A Minibinder for a Barstar Family Protein

The target was a barstar family protein from Variovorax paradoxus, with this sequence: MQANKMNMSEGVLIARKDDIQEVCEEKAKRGWKVFDMPSGISNKLEFFDAVRAVLPLDPPLHTDGENWDALNDSLWAGLHSLRIPGSIIVWRESDSLKNDFSSDFENALGVFNSIANTISDPKYGGGFSSHLIVFLVEN

Its binding site lay across helices and the adjoining loops, and was occupied by an 84-residue minibinder that began as: MSILEKILEKILNAVEQRGYPPDVSDEVRALHRELSKEYEEGKITAQDVADRLLEKVRKSGPPSDPELLGNVKARIDEAIKESQ

Co-folded model of the target and the binder:
Amino acid sequence: MQANKMNMSEGVLIARKDDIQEVCEEKAKRGWKVFDMPSGISNKLEFFDAVRAVLPLDPPLHTDGENWDALNDSLWAGLHSLRIPGSIIVWRESDSLKNDFSSDFENALGVFNSIANTISDPKYGGGFSSHLIVFLVEN
Amino acid sequence: MSILEKILEKILNAVEQRGYPPDVSDEVRALHRELSKEYEEGKITAQDVADRLLEKVRKSGPPSDPELLGNVKARIDEAIKESQ
């Protein structure tokens, strides 16, 4: 598989496991960090538990809060504060949430796309730019 | 909700999430009321309102917090685009 077709593009992408591994290895050599979401997230509470446990949040989210705006704010700041060229989030079995809770799935993708579209823009980064790629693993 | 109310909400939520004193929130609300009058008179844009409120927050905090300014501005710019 030609990793160049993925072109280091930003945003939420659907890709096969082998292609994701190749990109993650290449980006890790360039200083990117990879975050693996737990598989089989099937509802909003599980999603927020996962992001609190796995992703860099600044400030941390309250355990009784499931607020999409708060997540957007905390994750953007957490990723930016790492001061690395980029980050990859790998989300296996995202259909577990999509099939039964499509509105929550759409909100989660909205947060990820919003961050990916803005975190690399020098206009918002205060003199530092970082990138975000989110892989939805193709089943 | 109007675009001016959305701008205020995003700034106040960010200030509160990061634990600024209550008087900062009150000052932001007061400035927002003044700027809303100028906006309704057509003298300034929604972007002007946002920029002036963000500058107020920048001056009110401890040493500059670029993550706060950048993130809040990005989300406000998205809200303005959606309102068009």

The site combined acidic target residues (D58, D69, D73), basic ones (R83, K123) and ring-bearing side chains (P59, W76, H80, Y124). The binder met it with helix 1, through Q17 and R18, and with helix 4, through E67, N71, A74, R75, D77 and E78.

All structures and binding effects described here were inferred by computation, not observed in experiments. Each design was made from, and compared with, the best one so far, called the baseline.

1. Binding after the swaps N71Q and E78K, both in helix 4, was predicted to be about the same. Binder N71 had hydrogen-bonded to the side chain and backbone of target D73 and rested against D73 and W76; glutamine kept only the W76 contact. Binder K78 gave up the glutamate's hydrogen bond to target S114. Elsewhere, binder Q17 left target P59 and S74 and binder A74 left target T118, while binder N13 picked up target D69, A70 and D73. The gains may have offset the losses. The baseline was unchanged.

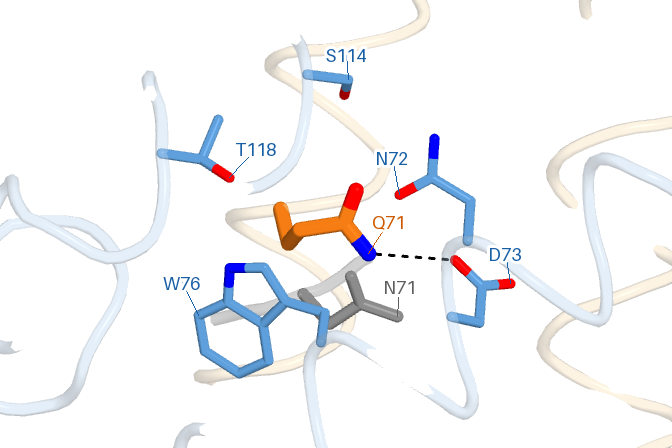
The N71Q swap, with the old side chain in gray, the new one in orange and target N72, D73, W76, S114 and T118 in blue. Each close-up shows one of several predicted models, with close polar atoms joined by dashes; the discussion ignores those that don't recur across predictions.

2. The computed expectation was that D77T, in helix 4, weakened binding. The aspartate had formed a salt bridge with target K123 and had both hydrogen-bonded to and lain against target Y124. The threonine design could not be placed on the target with confidence, so its contacts were unknown. A neutral side chain cannot form a salt bridge, which plausibly accounted for the loss. D77 was retained.

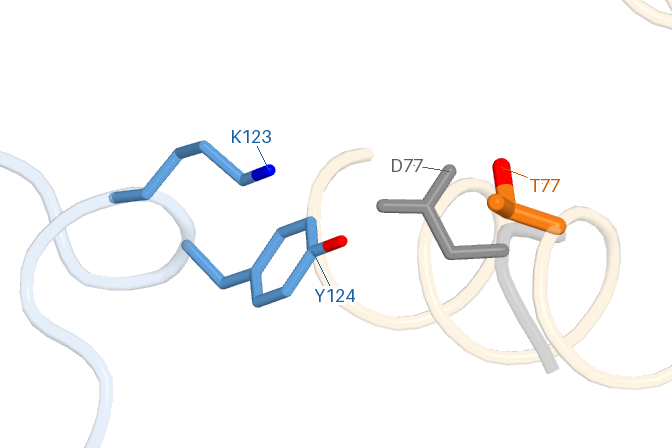
The D77T swap beside target K123 and Y124.

3. With N71V, the binder was predicted to hold the target more loosely. Valine had no polar group to replace the asparagine's hydrogen bonds to target D73, and no reliable bound arrangement emerged. Lost hydrogen bonds seemed an incomplete explanation, since the glutamine design had shed them at no net cost. Valine's branching next to the backbone may have suited this helical position poorly. The swap was dropped.

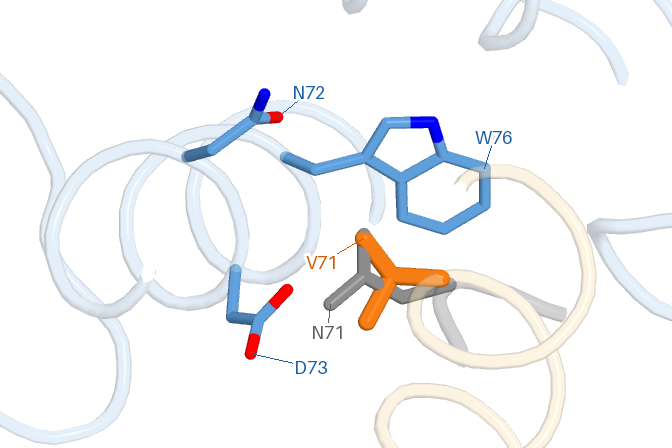
The N71V swap near target N72, D73 and W76.

4. In the presence of R75Q, in helix 4, modelled binding appeared diminished. The arginine had engaged target D69 through a salt bridge, close packing and a hydrogen bond to its backbone. Glutamine is shorter and uncharged, and probably served this acidic patch less well, although the complex was too uncertain for its contacts to be read. The baseline kept R75.

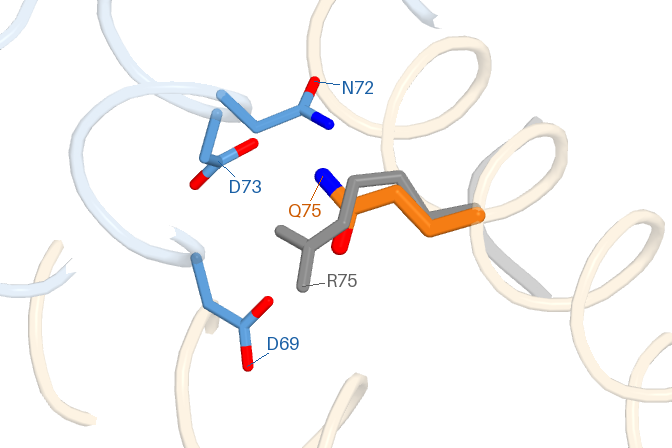
The R75Q variant laid onto the earlier design's pose, with target D69, N72 and D73.

5. Binding after K73M and R75E, both in helix 4, was predicted to be weaker. Binder K73 had only grazed target K123 and Y124, whereas binder R75 had been paired with target D69. Again the binder's placement was uncertain. A glutamate facing D69 would be expected to repel it, but the methionine's share in the result could not be separated out. Neither swap was kept.

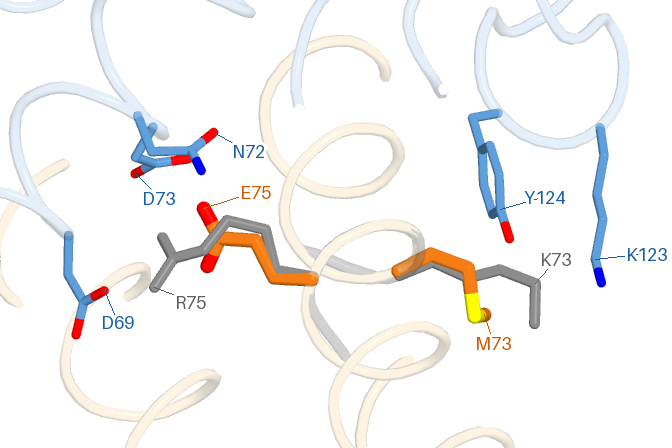
The R75E and K73M variant laid onto the earlier design's pose, with target D69, N72, D73, K123 and Y124.

6. The prediction was that Q17N in helix 1, together with K73R in helix 4, strengthened binding. Binder Q17 had lain against target P59 and hydrogen-bonded to S74. The shorter asparagine kept the S74 bond, added one to target D73 and settled against A70. Binder R73 packed against target Y124, which the lysine had merely brushed. Binder E67 also reached target G125 and G126, while some contacts lapsed, including the hydrogen bonds from binder R18 to the target D58 backbone and from binder N71 to the target D73 side chain. Either swap could have supplied the benefit, and both entered the baseline.

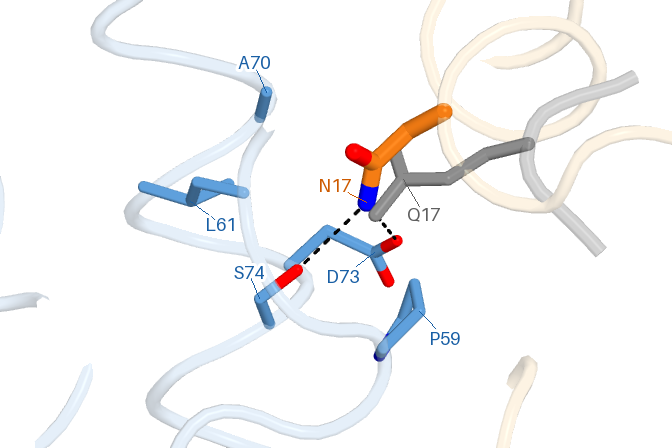
The Q17N swap among target P59, L61, A70, D73 and S74.

7. With E78Q, in helix 4, the binder was predicted to hold the target more tightly. In this baseline the glutamate had no lasting contact with the target, and the glutamine made none either. Elsewhere, binder R18 regained the backbone of target D58, and binder E67 formed a hydrogen bond to target H80. Removing a negative charge near a partly acidic site may have helped, but no direct contact explained the gain. The swap was carried forward.

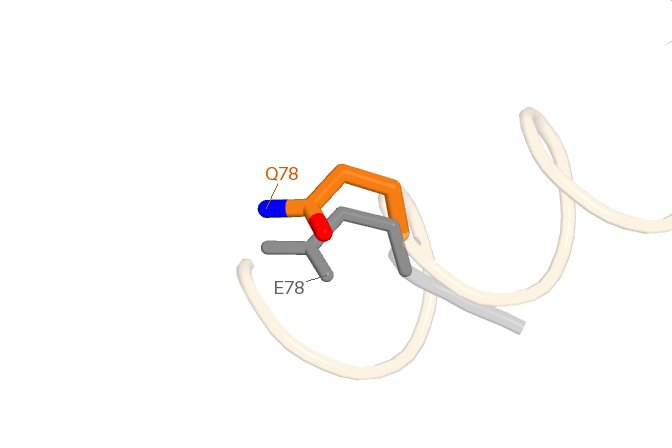
The E78Q swap, with no target residue close enough to be drawn.

8. In the presence of V72F, in helix 4, computed binding appeared greatly diminished. The valine had made no steady contact, whereas the phenylalanine pressed against target D73. Hydrogen bonds from binder E67 to target H80 and from binder N71 to target N72 disappeared, although binder R75 gained packing with target D69. A large nonpolar ring is a poor neighbor for a carboxylate, and it may have screened D73 from water or displaced the helix. The baseline kept V72.

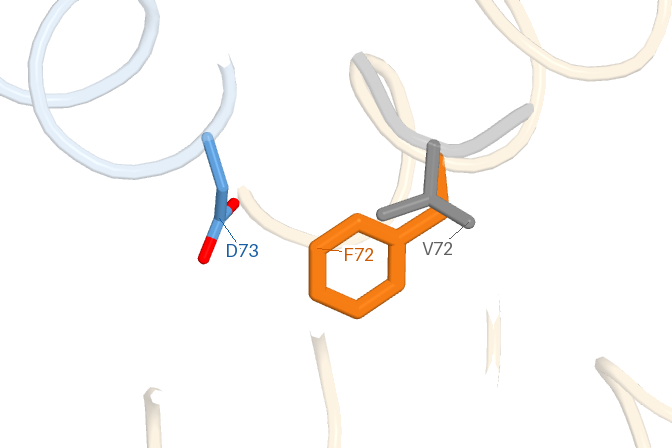
The V72F swap beside target D73.

9. Binding after N71G was predicted to be stronger. By this stage the asparagine was hydrogen-bonded to the side chain and backbone of target N72 and rested on W76. Glycine scarcely reached W76, but its neighbors adjusted: binder L68 met target A77, and binder R75 gained a hydrogen bond to target N72 while losing its salt bridge with D69. Removing the side chain may have let helix 4 seat more favorably, even though glycine usually costs a helix some stability. This design became the baseline.

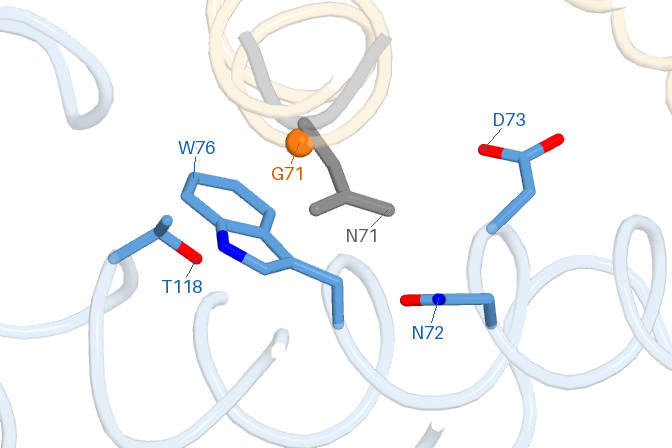
The N71G swap near target N72, D73, W76 and T118.

10. The expectation was that R18M in helix 1, with E67S in helix 4, weakened binding. Methionine kept the arginine's contact with target P59 but lost its salt bridge with D73 and its hydrogen bond to the D58 backbone. Serine kept the glutamate's contacts with target H80 and G125 but lost the salt bridge with R83. Binder N17 also lost its bond to target D73. New salt bridges from binder D65 to target R83 and from binder R75 to target D69 apparently did not compensate. Both swaps were dropped.

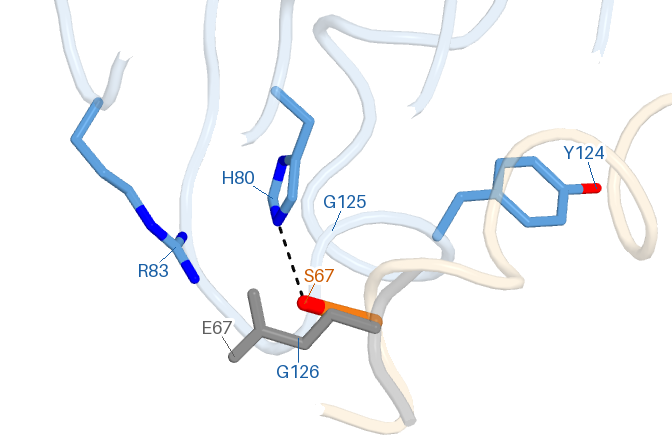
The E67S swap with target H80, R83, Y124, G125 and G126.

11. With E67V alone, the binder was predicted to hold the target about as well as the baseline did. Valine still lay against target H80 and G125, without the hydrogen bond to H80 or the salt bridge with R83. Those polar contacts therefore seemed dispensable, as they often are where water competes for them. This cast suspicion on R18M in the preceding design, though serine and valine are not equivalent. The baseline kept E67.

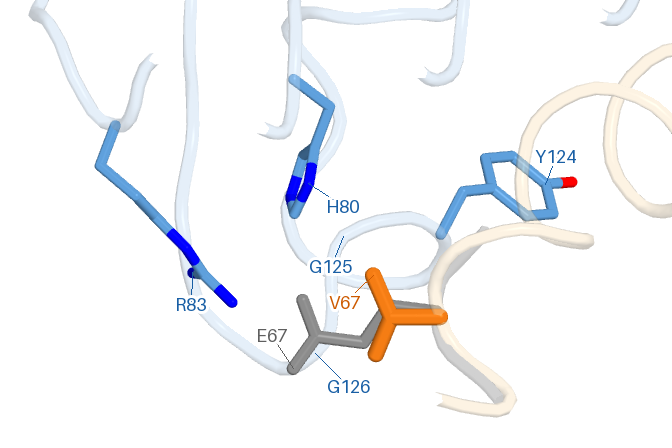
The E67V swap with target H80, R83, Y124, G125 and G126.

12. In the presence of A74W, in helix 4, predicted binding appeared sharply diminished. The alanine's methyl group had fitted against target T118 and Y124. Tryptophan spread over target S114, N117 and T118 and no longer met Y124. The bulky ring probably could not occupy the space that suited alanine, and its wider reach was no substitute. A74 stayed.

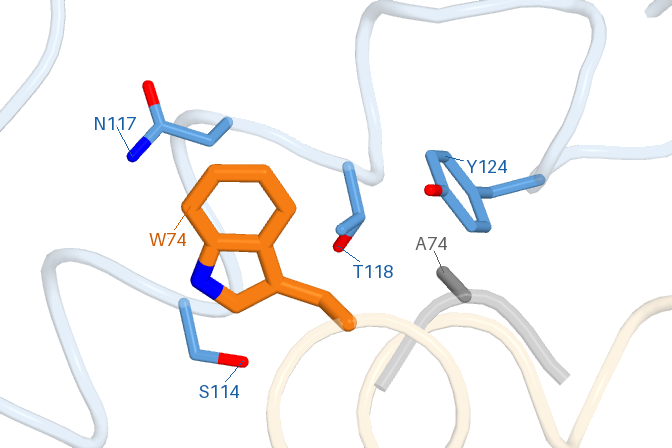
The A74W swap near target S114, N117, T118 and Y124.

13. Binding after N13R, in helix 1, was computed to be weaker. The asparagine had hydrogen-bonded to target N67 and rested against D69. Arginine touched both residues but formed neither that hydrogen bond nor a salt bridge. Bringing a positive charge near an acid apparently did not repay the loss of a well-placed amide. The swap was dropped.

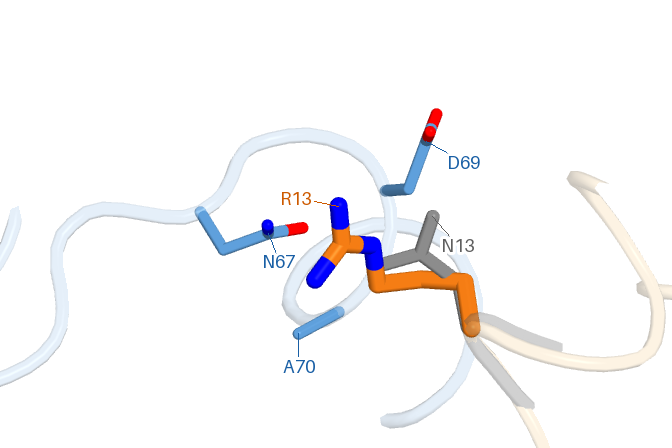
The N13R swap beside target N67, D69 and A70.

14. The prediction was that N17Q and A74V together greatly weakened binding. Glutamine kept the packing with target P59 and A70 but lost the hydrogen bonds to D73 and S74, and neighboring binder R18 lost its salt bridge with target D73. Valine retained the alanine's contacts with target T118 and Y124 and added W76, while binder R75 regained its salt bridge with target D69. A disrupted polar network in helix 1, crowding under helix 4, or both could have been responsible. The baseline was unchanged.

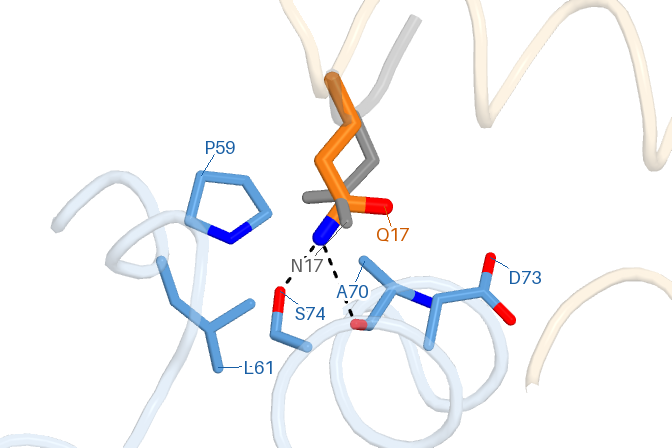
The N17Q swap among target P59, L61, A70, D73 and S74.

15. With G71R, the binder was predicted to hold the target far more loosely. Where glycine had hardly touched target W76, arginine packed against W76 and Y124 and formed a salt bridge with D73. Binder K10 also paired with target D69. However, binder E67 lost its hold on target H80, and binder R18 came away from target P59. Accommodating so long a side chain may have shifted the binder at a cost greater than the new contacts returned. G71 was retained.

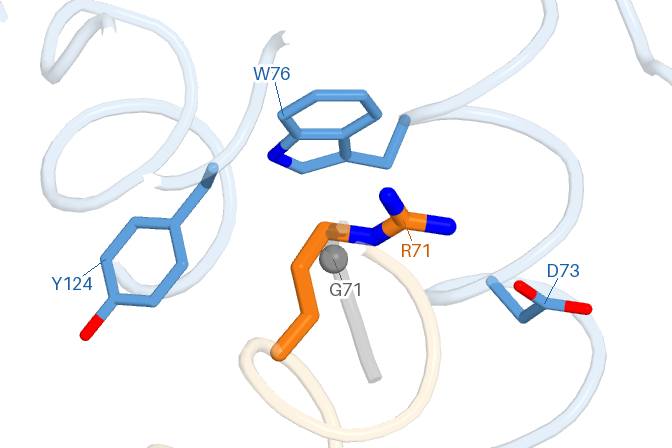
The G71R swap near target D73, W76 and Y124.

16. In the presence of L68K, in helix 4, modelled binding appeared enhanced. The leucine had rested on target A77. Lysine instead lay along target D58, in a loop, and formed a salt bridge with it. Its flexible chain and charged tip probably made better use of this acidic neighbor than leucine had made of a small nonpolar contact. The swap was carried forward.

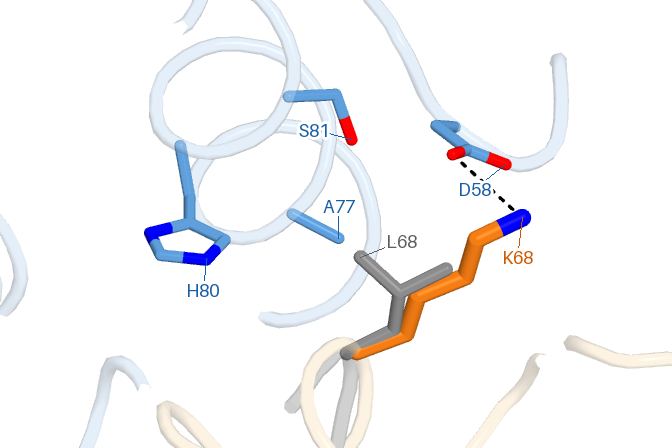
The L68K swap with target D58, A77, H80 and S81.

The best design overall was design 16, which carried Q17N, L68K, N71G, K73R and E78Q. It was predicted to bind far better than the starting design, and its interface was modelled with confidence. Its sequence was: MSILEKILEKILNAVENRGYPPDVSDEVRALHRELSKEYEEGKITAQDVADRLLEKVRKSGPPSDPEKLGGVRARIDQAIKESQ

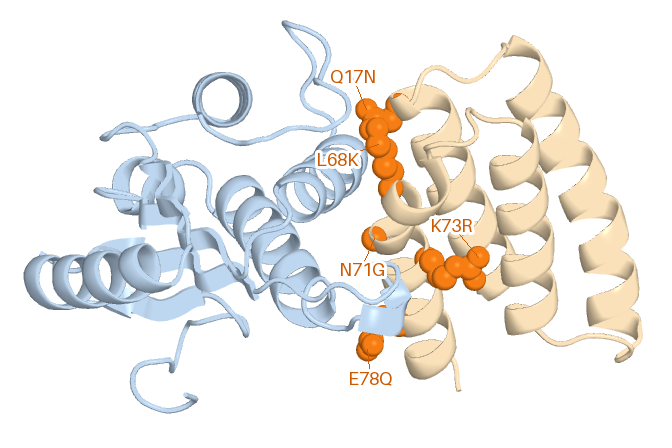
The whole final complex, with the target in pale blue, the binder in pale orange and the side chains that differ from the start as orange spheres.

Taken together, the predictions favored a helix 1 that met the target's acidic patch with well-placed polar groups. Binder N17 hydrogen-bonded to target D73 and S74, and binder R18 linked target D73, P59 and the D58 backbone, although both positions were changed only in paired swaps. At binder position 13, beside target D69, asparagine was preferred to arginine.

On helix 4, the predictions favored lysine at 68 for target D58, arginine at 75 near target D69 and N72, and aspartate at 77 for target K123 and Y124. Binder R73 added packing against Y124, though its separate value was untested. Between these residues, small side chains did best: glycine at 71 opposite target W76, valine over phenylalanine at 72, and alanine at 74 against target T118 and Y124. Position 67 tolerated valine in place of glutamate, and position 78 preferred glutamine to glutamate. The changes to avoid were bulk at 71, 72 or 74, even when it brought new contacts, as well as valine at 71 and loss of the charged side chains at 75 and 77.